Researcher: The target is the sulfur carrier subunit of molybdopterin synthase from Prosthecochloris, with this sequence: MDINVKCFASARELLQRSELVLTLANGATIDDVERAIRALSPELGKMPFMLAHNKAYPEAGTPVREGDELAIIPPVSGG

The binder is a nanobody, which starts as: EVQLVESGGGVVQPGGSLRLSCVASRITYRLLQVAWYRQTPGNQRDWLATIAYTGDKNYADSVKGRFTVSRDNAKNTVYLQMNSLRPEDTALYYCRDAVESYWGQGTLVTVSS

In silico complex, binder last:
Amino acid sequence: MDINVKCFASARELLQRSELVLTLANGATIDDVERAIRALSPELGKMPFMLAHNKAYPEAGTPVREGDELAIIPPVSGG
Amino acid sequence: EVQLVESGGGVVQPGGSLRLSCVASRITYRLLQVAWYRQTPGNQRDWLATIAYTGDKNYADSVKGRFTVSRDNAKNTVYLQMNSLRPEDTALYYCRDAVESYWGQGTLVTVSS
């Protein structure tokens, strides 16, 4: 299952890109997506951020489907 | 432009082992997440395993315990160690850079007695 993730602010800086595609097991939840994002870099692993799911903030355990849009939203935006 | 190149496929007997390699064409291209897939004729590509830059790994249930994914960041290379191979593991094996959605050309694995 492939999930599109948009990267904003410090996440965009860390990853050197504005979006990426993650591959997850079928049946993955928003929690699994967060774990996968934090595994992309040691700095992301320690950084606070929120995940938007289809332009909303999901509850823990929310399932994610292929084609969903996710965004990494850090607490500080630096220009 | 970045390309992924799979290698290590071949013919092996049931119960045998193979190690596949996946390398990016540019050493400065950081592989953030690499996924392994396989495909048989007439079927979709099946996901097998994923490894992240920090080493976090996930496996499909069908290969858990038999396949191991690993990476060498100094060589910008990801490996798939396949043990206890079965005839149903016969397929074209692909690696994919999930970040840029690049696919390799595939390497053929045939498990036959």

Numbering each chain sequentially, with no antibody scheme, where is the site?

Modeller: It spans the target strand around V21 and T23, the helical surface around R35 and A39, and nearby D2 and R17. All the structures and binding effects here come from computation, not measurement.

Researcher: Each mutant is compared with its parent, the best design so far. True or false: L32G is predicted to bind less tightly than the starting design.

Modeller: True, less tightly. In CDR1, L32 only grazes target L15 and L40, yet with glycine the binder has no reliable placement. Such light contacts hardly explain that; glycine may make the loop too flexible.

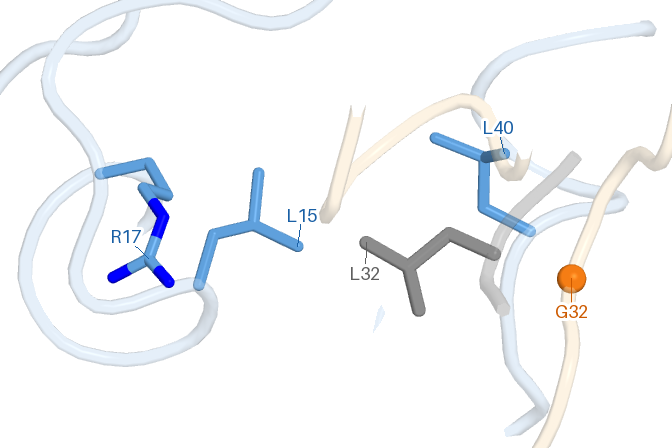
L32G near target L15, R17 and L40, with the old side chain gray, the new orange and target residues blue. Each close-up shows one of several predicted models, with close polar atoms joined by dashes; the description keeps to bonds found in a majority of the models.

Researcher: Does E100D weaken or strengthen the modelled association?

Modeller: It strengthens it in the model, and this mutant becomes the parent. In CDR3, E100 only brushes target R17, whereas D100 forms a salt bridge with it. The charge is unchanged, so the shorter side chain probably positions it better. Elsewhere, Q33 loses its packing against target L22, and R96 its hydrogen bond to target T23.

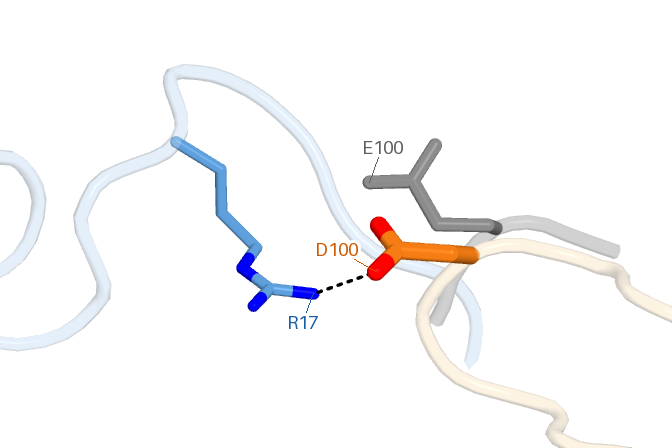
E100D beside target R17.

Researcher: Is N58L expected to reinforce the interaction?

Modeller: No, it is expected to undermine it severely. N58, in CDR2, hydrogen-bonds to target R35 in this parent. Leucine cannot make that bond, which may be why no dependable complex emerges.

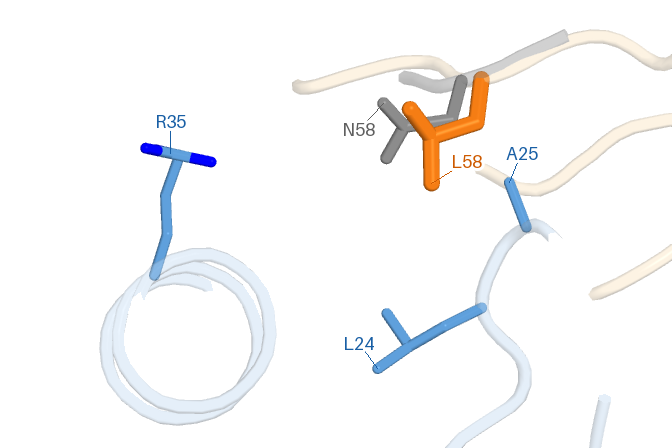
N58L with target L24, A25 and R35.

Researcher: Evaluate D100Q: is the predicted binding better, worse or equivalent?

Modeller: Worse. Neutral glutamine loses the salt bridge to target R17, and binder D56 also loses its bridge to target R35. New contacts, including a hydrogen bond from framework Y37 to target T23, apparently do not compensate.

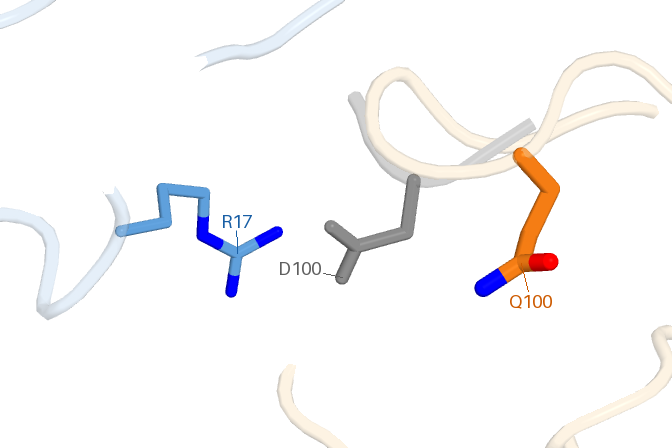
D100Q next to target R17.

Researcher: Is D56L predicted to bind less well than the parent?

Modeller: No, better, and it is carried forward. In CDR2, D56 forms a salt bridge with target R35 and rests against A39; leucine packs against both. Arginine has a long nonpolar stem, so this helical patch seems to reward a hydrophobic cover more than a charge partner.

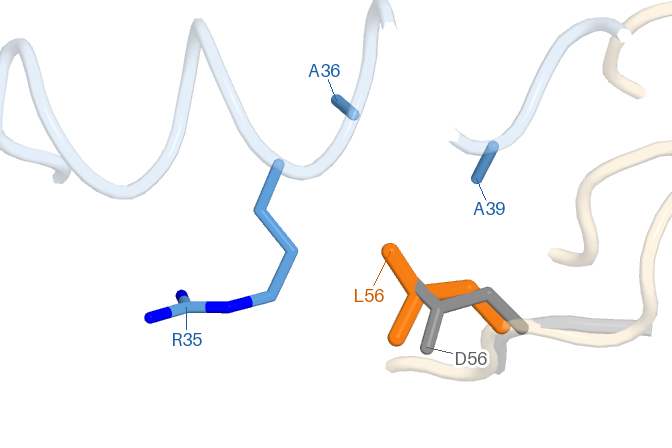
D56L against target R35, A36 and A39.

Researcher: True or false: A98T loosens the modelled binding.

Modeller: False; it is predicted to tighten it, giving a new parent. A98, in CDR3, skims target V21 and T23, while threonine hydrogen-bonds to the V21 backbone. Binder Y37 and R96 gain hydrogen bonds to target T23, and V99 packs against target L20, suggesting a better fit all along the strand.

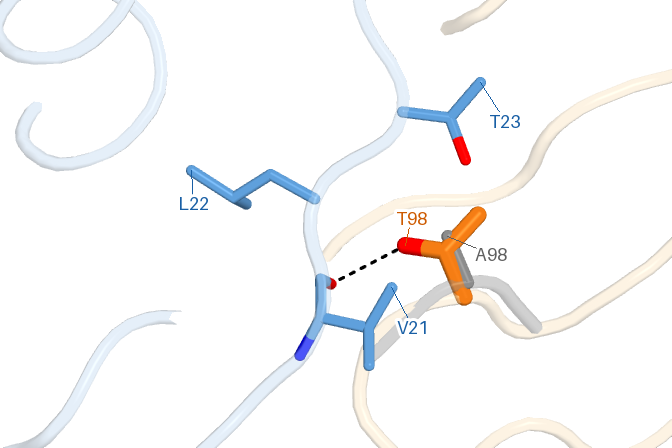
A98T alongside target V21, L22 and T23.

Researcher: Does R30Y+Y53L+S101F weaken or strengthen the predicted association?

Modeller: It weakens it greatly, leaving no credible binding arrangement. In the parent, R30 in CDR1 forms a salt bridge with target E43, Y53 in CDR2 lies against target P42, and S101 in CDR3 grazes target V21. With all three changed together, none can be singled out.

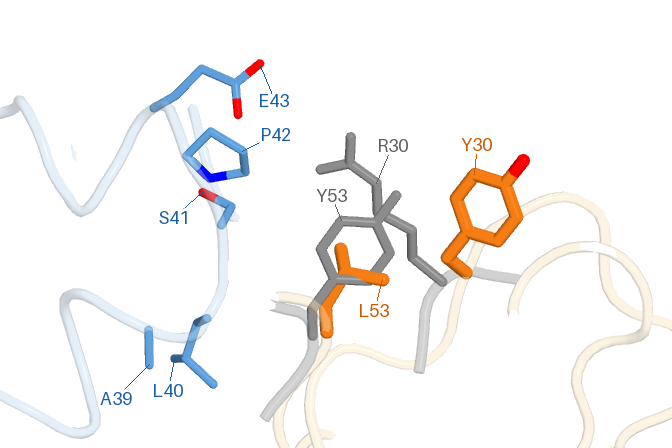
Y53L and R30Y near target A39, L40, P42 and E43.

Researcher: Is Y53K expected to reinforce the interaction?

Modeller: No, the prediction is a weaker one. Tyrosine's packing against target P42 gives way to glancing contact with A39 and L40, and binder R96 and V99 lose hydrogen bonds to the target strand, though R30 gains one to the target L15 backbone. A flexible, charged side chain probably suits this largely nonpolar patch poorly.

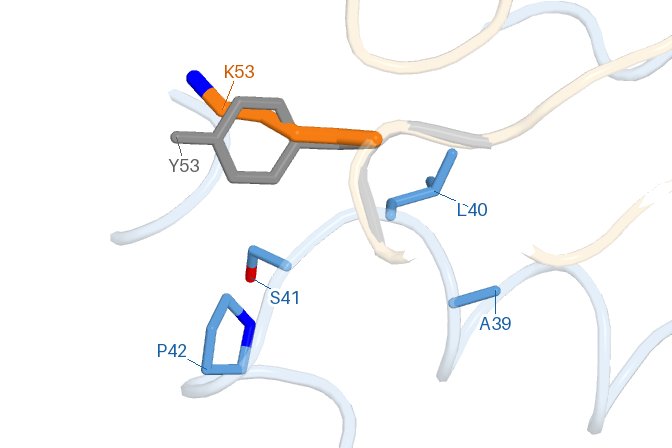
Y53K by target A39, L40, S41 and P42.

Researcher: How does L32S+A52Y+S101V come out in the predictions: better, worse or equivalent?

Modeller: Far worse. S32 still meets target L40, and V101 has no lasting contact. In CDR2, Y52 extends beyond alanine's contact with target A39 to reach A36, L40 and the T23 backbone. However, T98 and V99 lose their hydrogen bonds to target V21, and T54 leaves target P42. The bulky tyrosine may shift the binder, though its effect is not isolated.

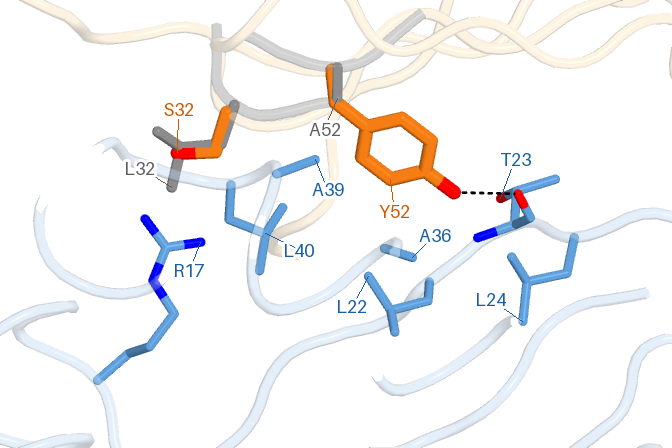
A52Y and L32S among target T23, A36, A39 and L40.

Researcher: Is S101T computed to bind less well than the parent?

Modeller: No, about as well, so the parent stays. Serine and threonine both just brush target V21, and the extra methyl group seems to add little.

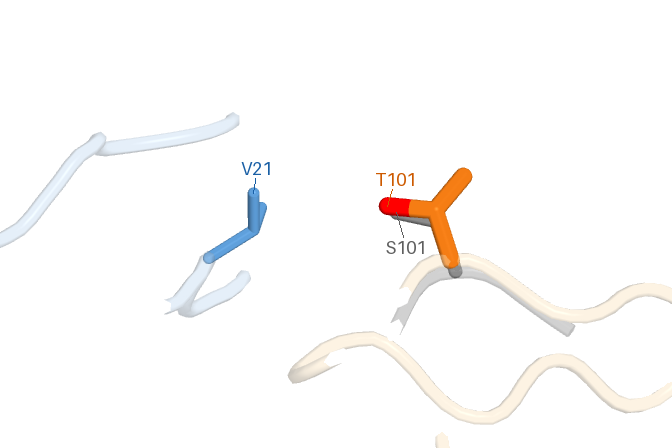
S101T near target V21.

Researcher: True or false: T28G is predicted to bind less tightly.

Modeller: False; predicted binding is roughly equal, and the mutation is not kept. Neither residue at this CDR1 position holds a contact with the target. Binder Y37 loses its hydrogen bond to target T23 at no evident cost.

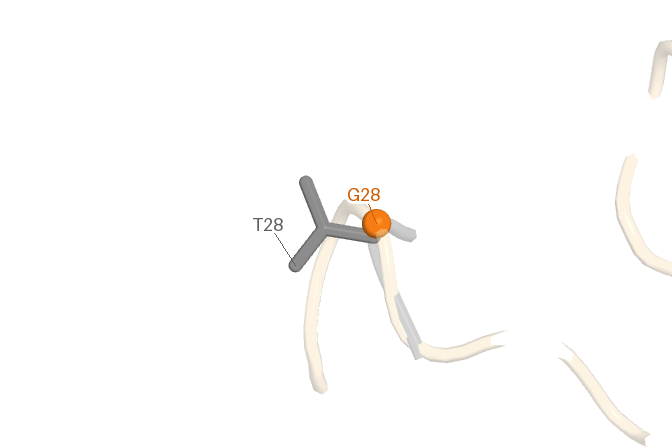
T28G, with no target residue close enough to draw.

Researcher: Does K57T+N58L+S101T weaken or strengthen the modelled association?

Modeller: It strengthens it, and all three enter the parent. N58 has no stable contact by now, whereas L58 packs against target L24, and binder T50 gains a hydrogen bond to the target T23 backbone. Position 57 in CDR2 still has no firm contact, and 101 still skims target V21. N58L alone fares badly in the earlier parent, where asparagine bonds to target R35, so its value seems to depend on its surroundings. The credit belongs to the combination.

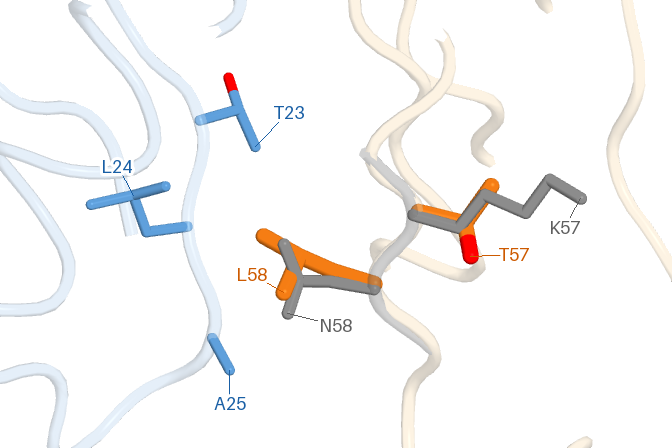
N58L and K57T with target T23, L24 and A25.

Researcher: Is D100Y expected to reinforce the interaction?

Modeller: No, it is predicted to undermine it badly. Tyrosine lies against target R17 but cannot replace the salt bridge. V99 also loses its packing against target L20 and its backbone bond to V21, while T98 gains such a bond, suggesting that CDR3 slips along the strand.

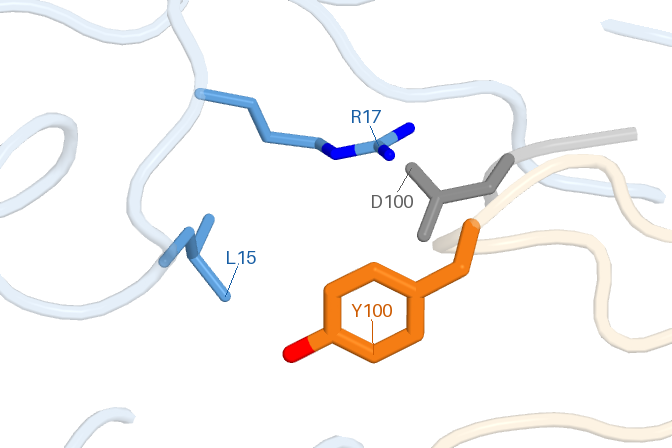
D100Y beside target L15 and R17.

Researcher: Evaluate R30I: a better, worse or equivalent binder in the model?

Modeller: About equivalent, and the parent is unchanged. Isoleucine gives up the salt bridge to target E43 and finds no substitute. That bridge seems to contribute little, as is common for charge pairs exposed to water.

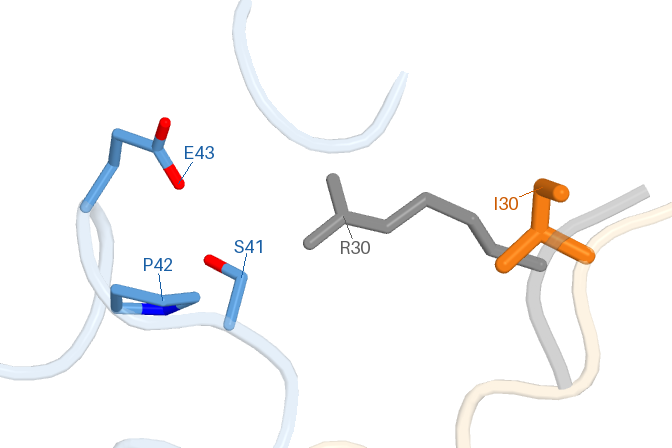
R30I near target S41, P42 and E43.

Researcher: Is L56G predicted to bind less well than the parent?

Modeller: Yes, less well. Glycine has no side chain to cover target R35 and A39. This suggests that leucine helps through its own packing, beyond simply removing aspartate's charge.

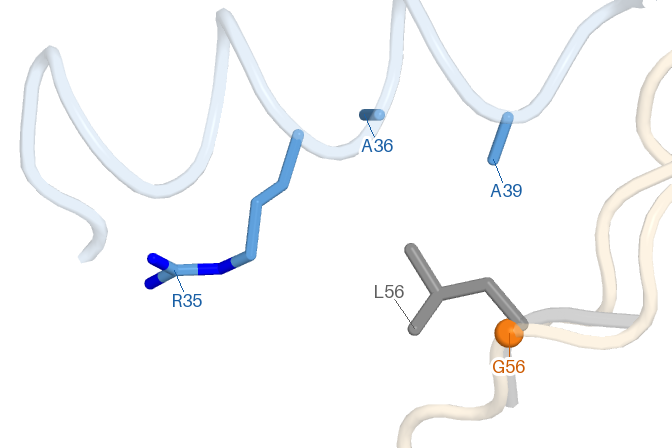
L56G facing target R35, A36 and A39.

Researcher: True or false: on the present parent, D100Q is computed to bind less tightly.

Modeller: True, as on the earlier one. Glutamine now rests against target R17, but without a salt bridge. V99 trades its backbone bond to target V21 for one to R17, and R96 loses its bond to target T23. Merely touching the arginine appears insufficient.

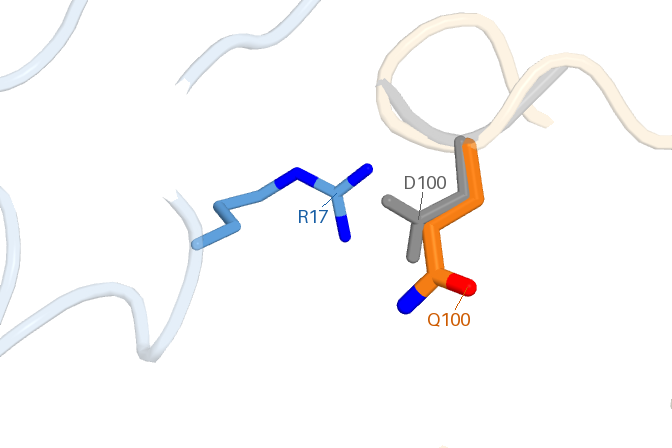
D100Q and target R17.

Researcher: Does Y53W weaken or strengthen the predicted association?

Modeller: Neither appreciably, so tyrosine stays. Tryptophan exchanges packing against target P42 for light contact from A39 through P42. Since lysine also loses that packing but fares worse, an uncharged aromatic residue may matter more than the particular contact.

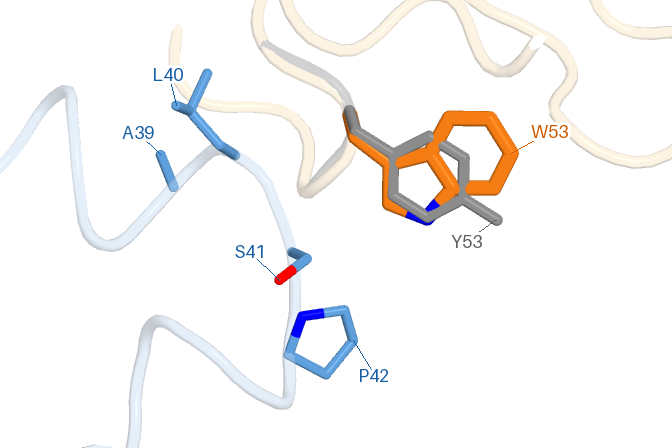
Y53W by target A39, L40, S41 and P42.

Researcher: Is T54Q+V99Y+D100E expected to reinforce the interaction?

Modeller: No, it is expected to be much weaker. In CDR2, Q54 keeps the backbone-to-backbone bond with target A39 but loses threonine's additional bond there. Y99 keeps contact with target R17 but loses L20 and V21, and E100 makes no salt bridge. Binder R96 and T98 lose strand bonds too, despite some new contacts elsewhere. The earlier preference for aspartate makes D100E a suspect, but the blame cannot be apportioned.

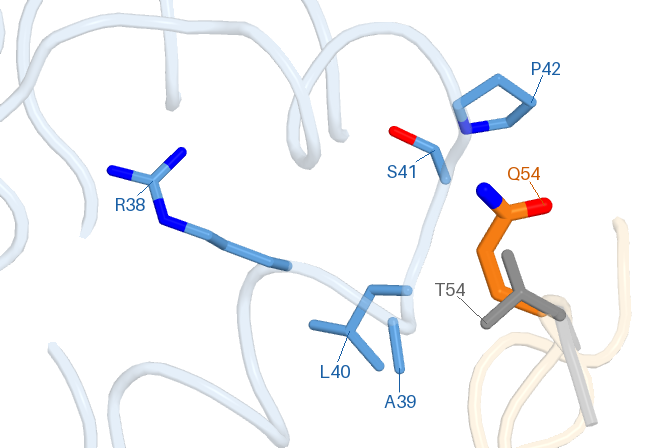
T54Q against target A39, S41 and P42.

Researcher: What is the prediction for L56D+D100R+T101N: better, worse or equivalent?

Modeller: Far worse, with no trustworthy placement of the binder. The mutations remove the leucine covering target R35 and A39, put a positive charge where aspartate pairs with target R17, and alter a marginal contact with target V21. Lost packing and charge repulsion are both plausible causes.

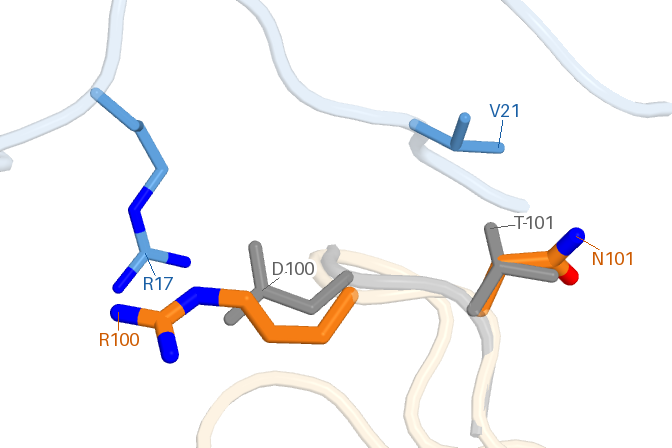
D100R and T101N laid onto the parent's pose, near target R17 and V21.

Researcher: Which design is best overall?

Modeller: The one carrying D56L+K57T+N58L+A98T+E100D+S101T. It is predicted to bind far better than the starting design, with a confidently modelled interface. Its sequence is: EVQLVESGGGVVQPGGSLRLSCVASRITYRLLQVAWYRQTPGNQRDWLATIAYTGLTLYADSVKGRFTVSRDNAKNTVYLQMNSLRPEDTALYYCRDTVDTYWGQGTLVTVSS

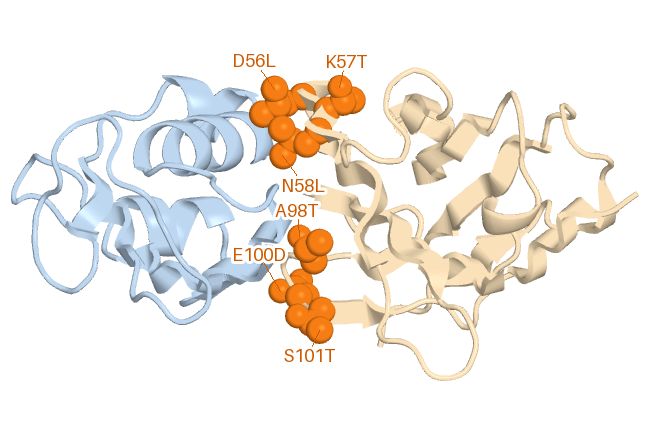
The whole final complex, target pale blue and binder pale orange, with side chains that differ from the start as orange spheres.

Researcher: What does this target want from a binder?

Modeller: The predictions favor aspartate at binder position 100 to pair with target R17, and hydrogen bonds along the target strand: T98 and the V99 backbone to target V21, and Q33, Y37, T50 and R96 to target T23. R96 also pairs with target D2. On the helical side, they favor T54 bonded to the target A39 backbone, leucine at 56 over target R35 and A39, and an aromatic residue at 53. Leucine at 58 suits target L24, but only in the later combination. Binder positions 28, 30 and 101 tolerate the single mutations tried.

They disfavor glycine at 32 or 56, lysine at 53, and longer or uncharged replacements at 100. Every mutant seen to lose V99's backbone bond to target V21 is also predicted to bind worse, so that pairing looks worth preserving.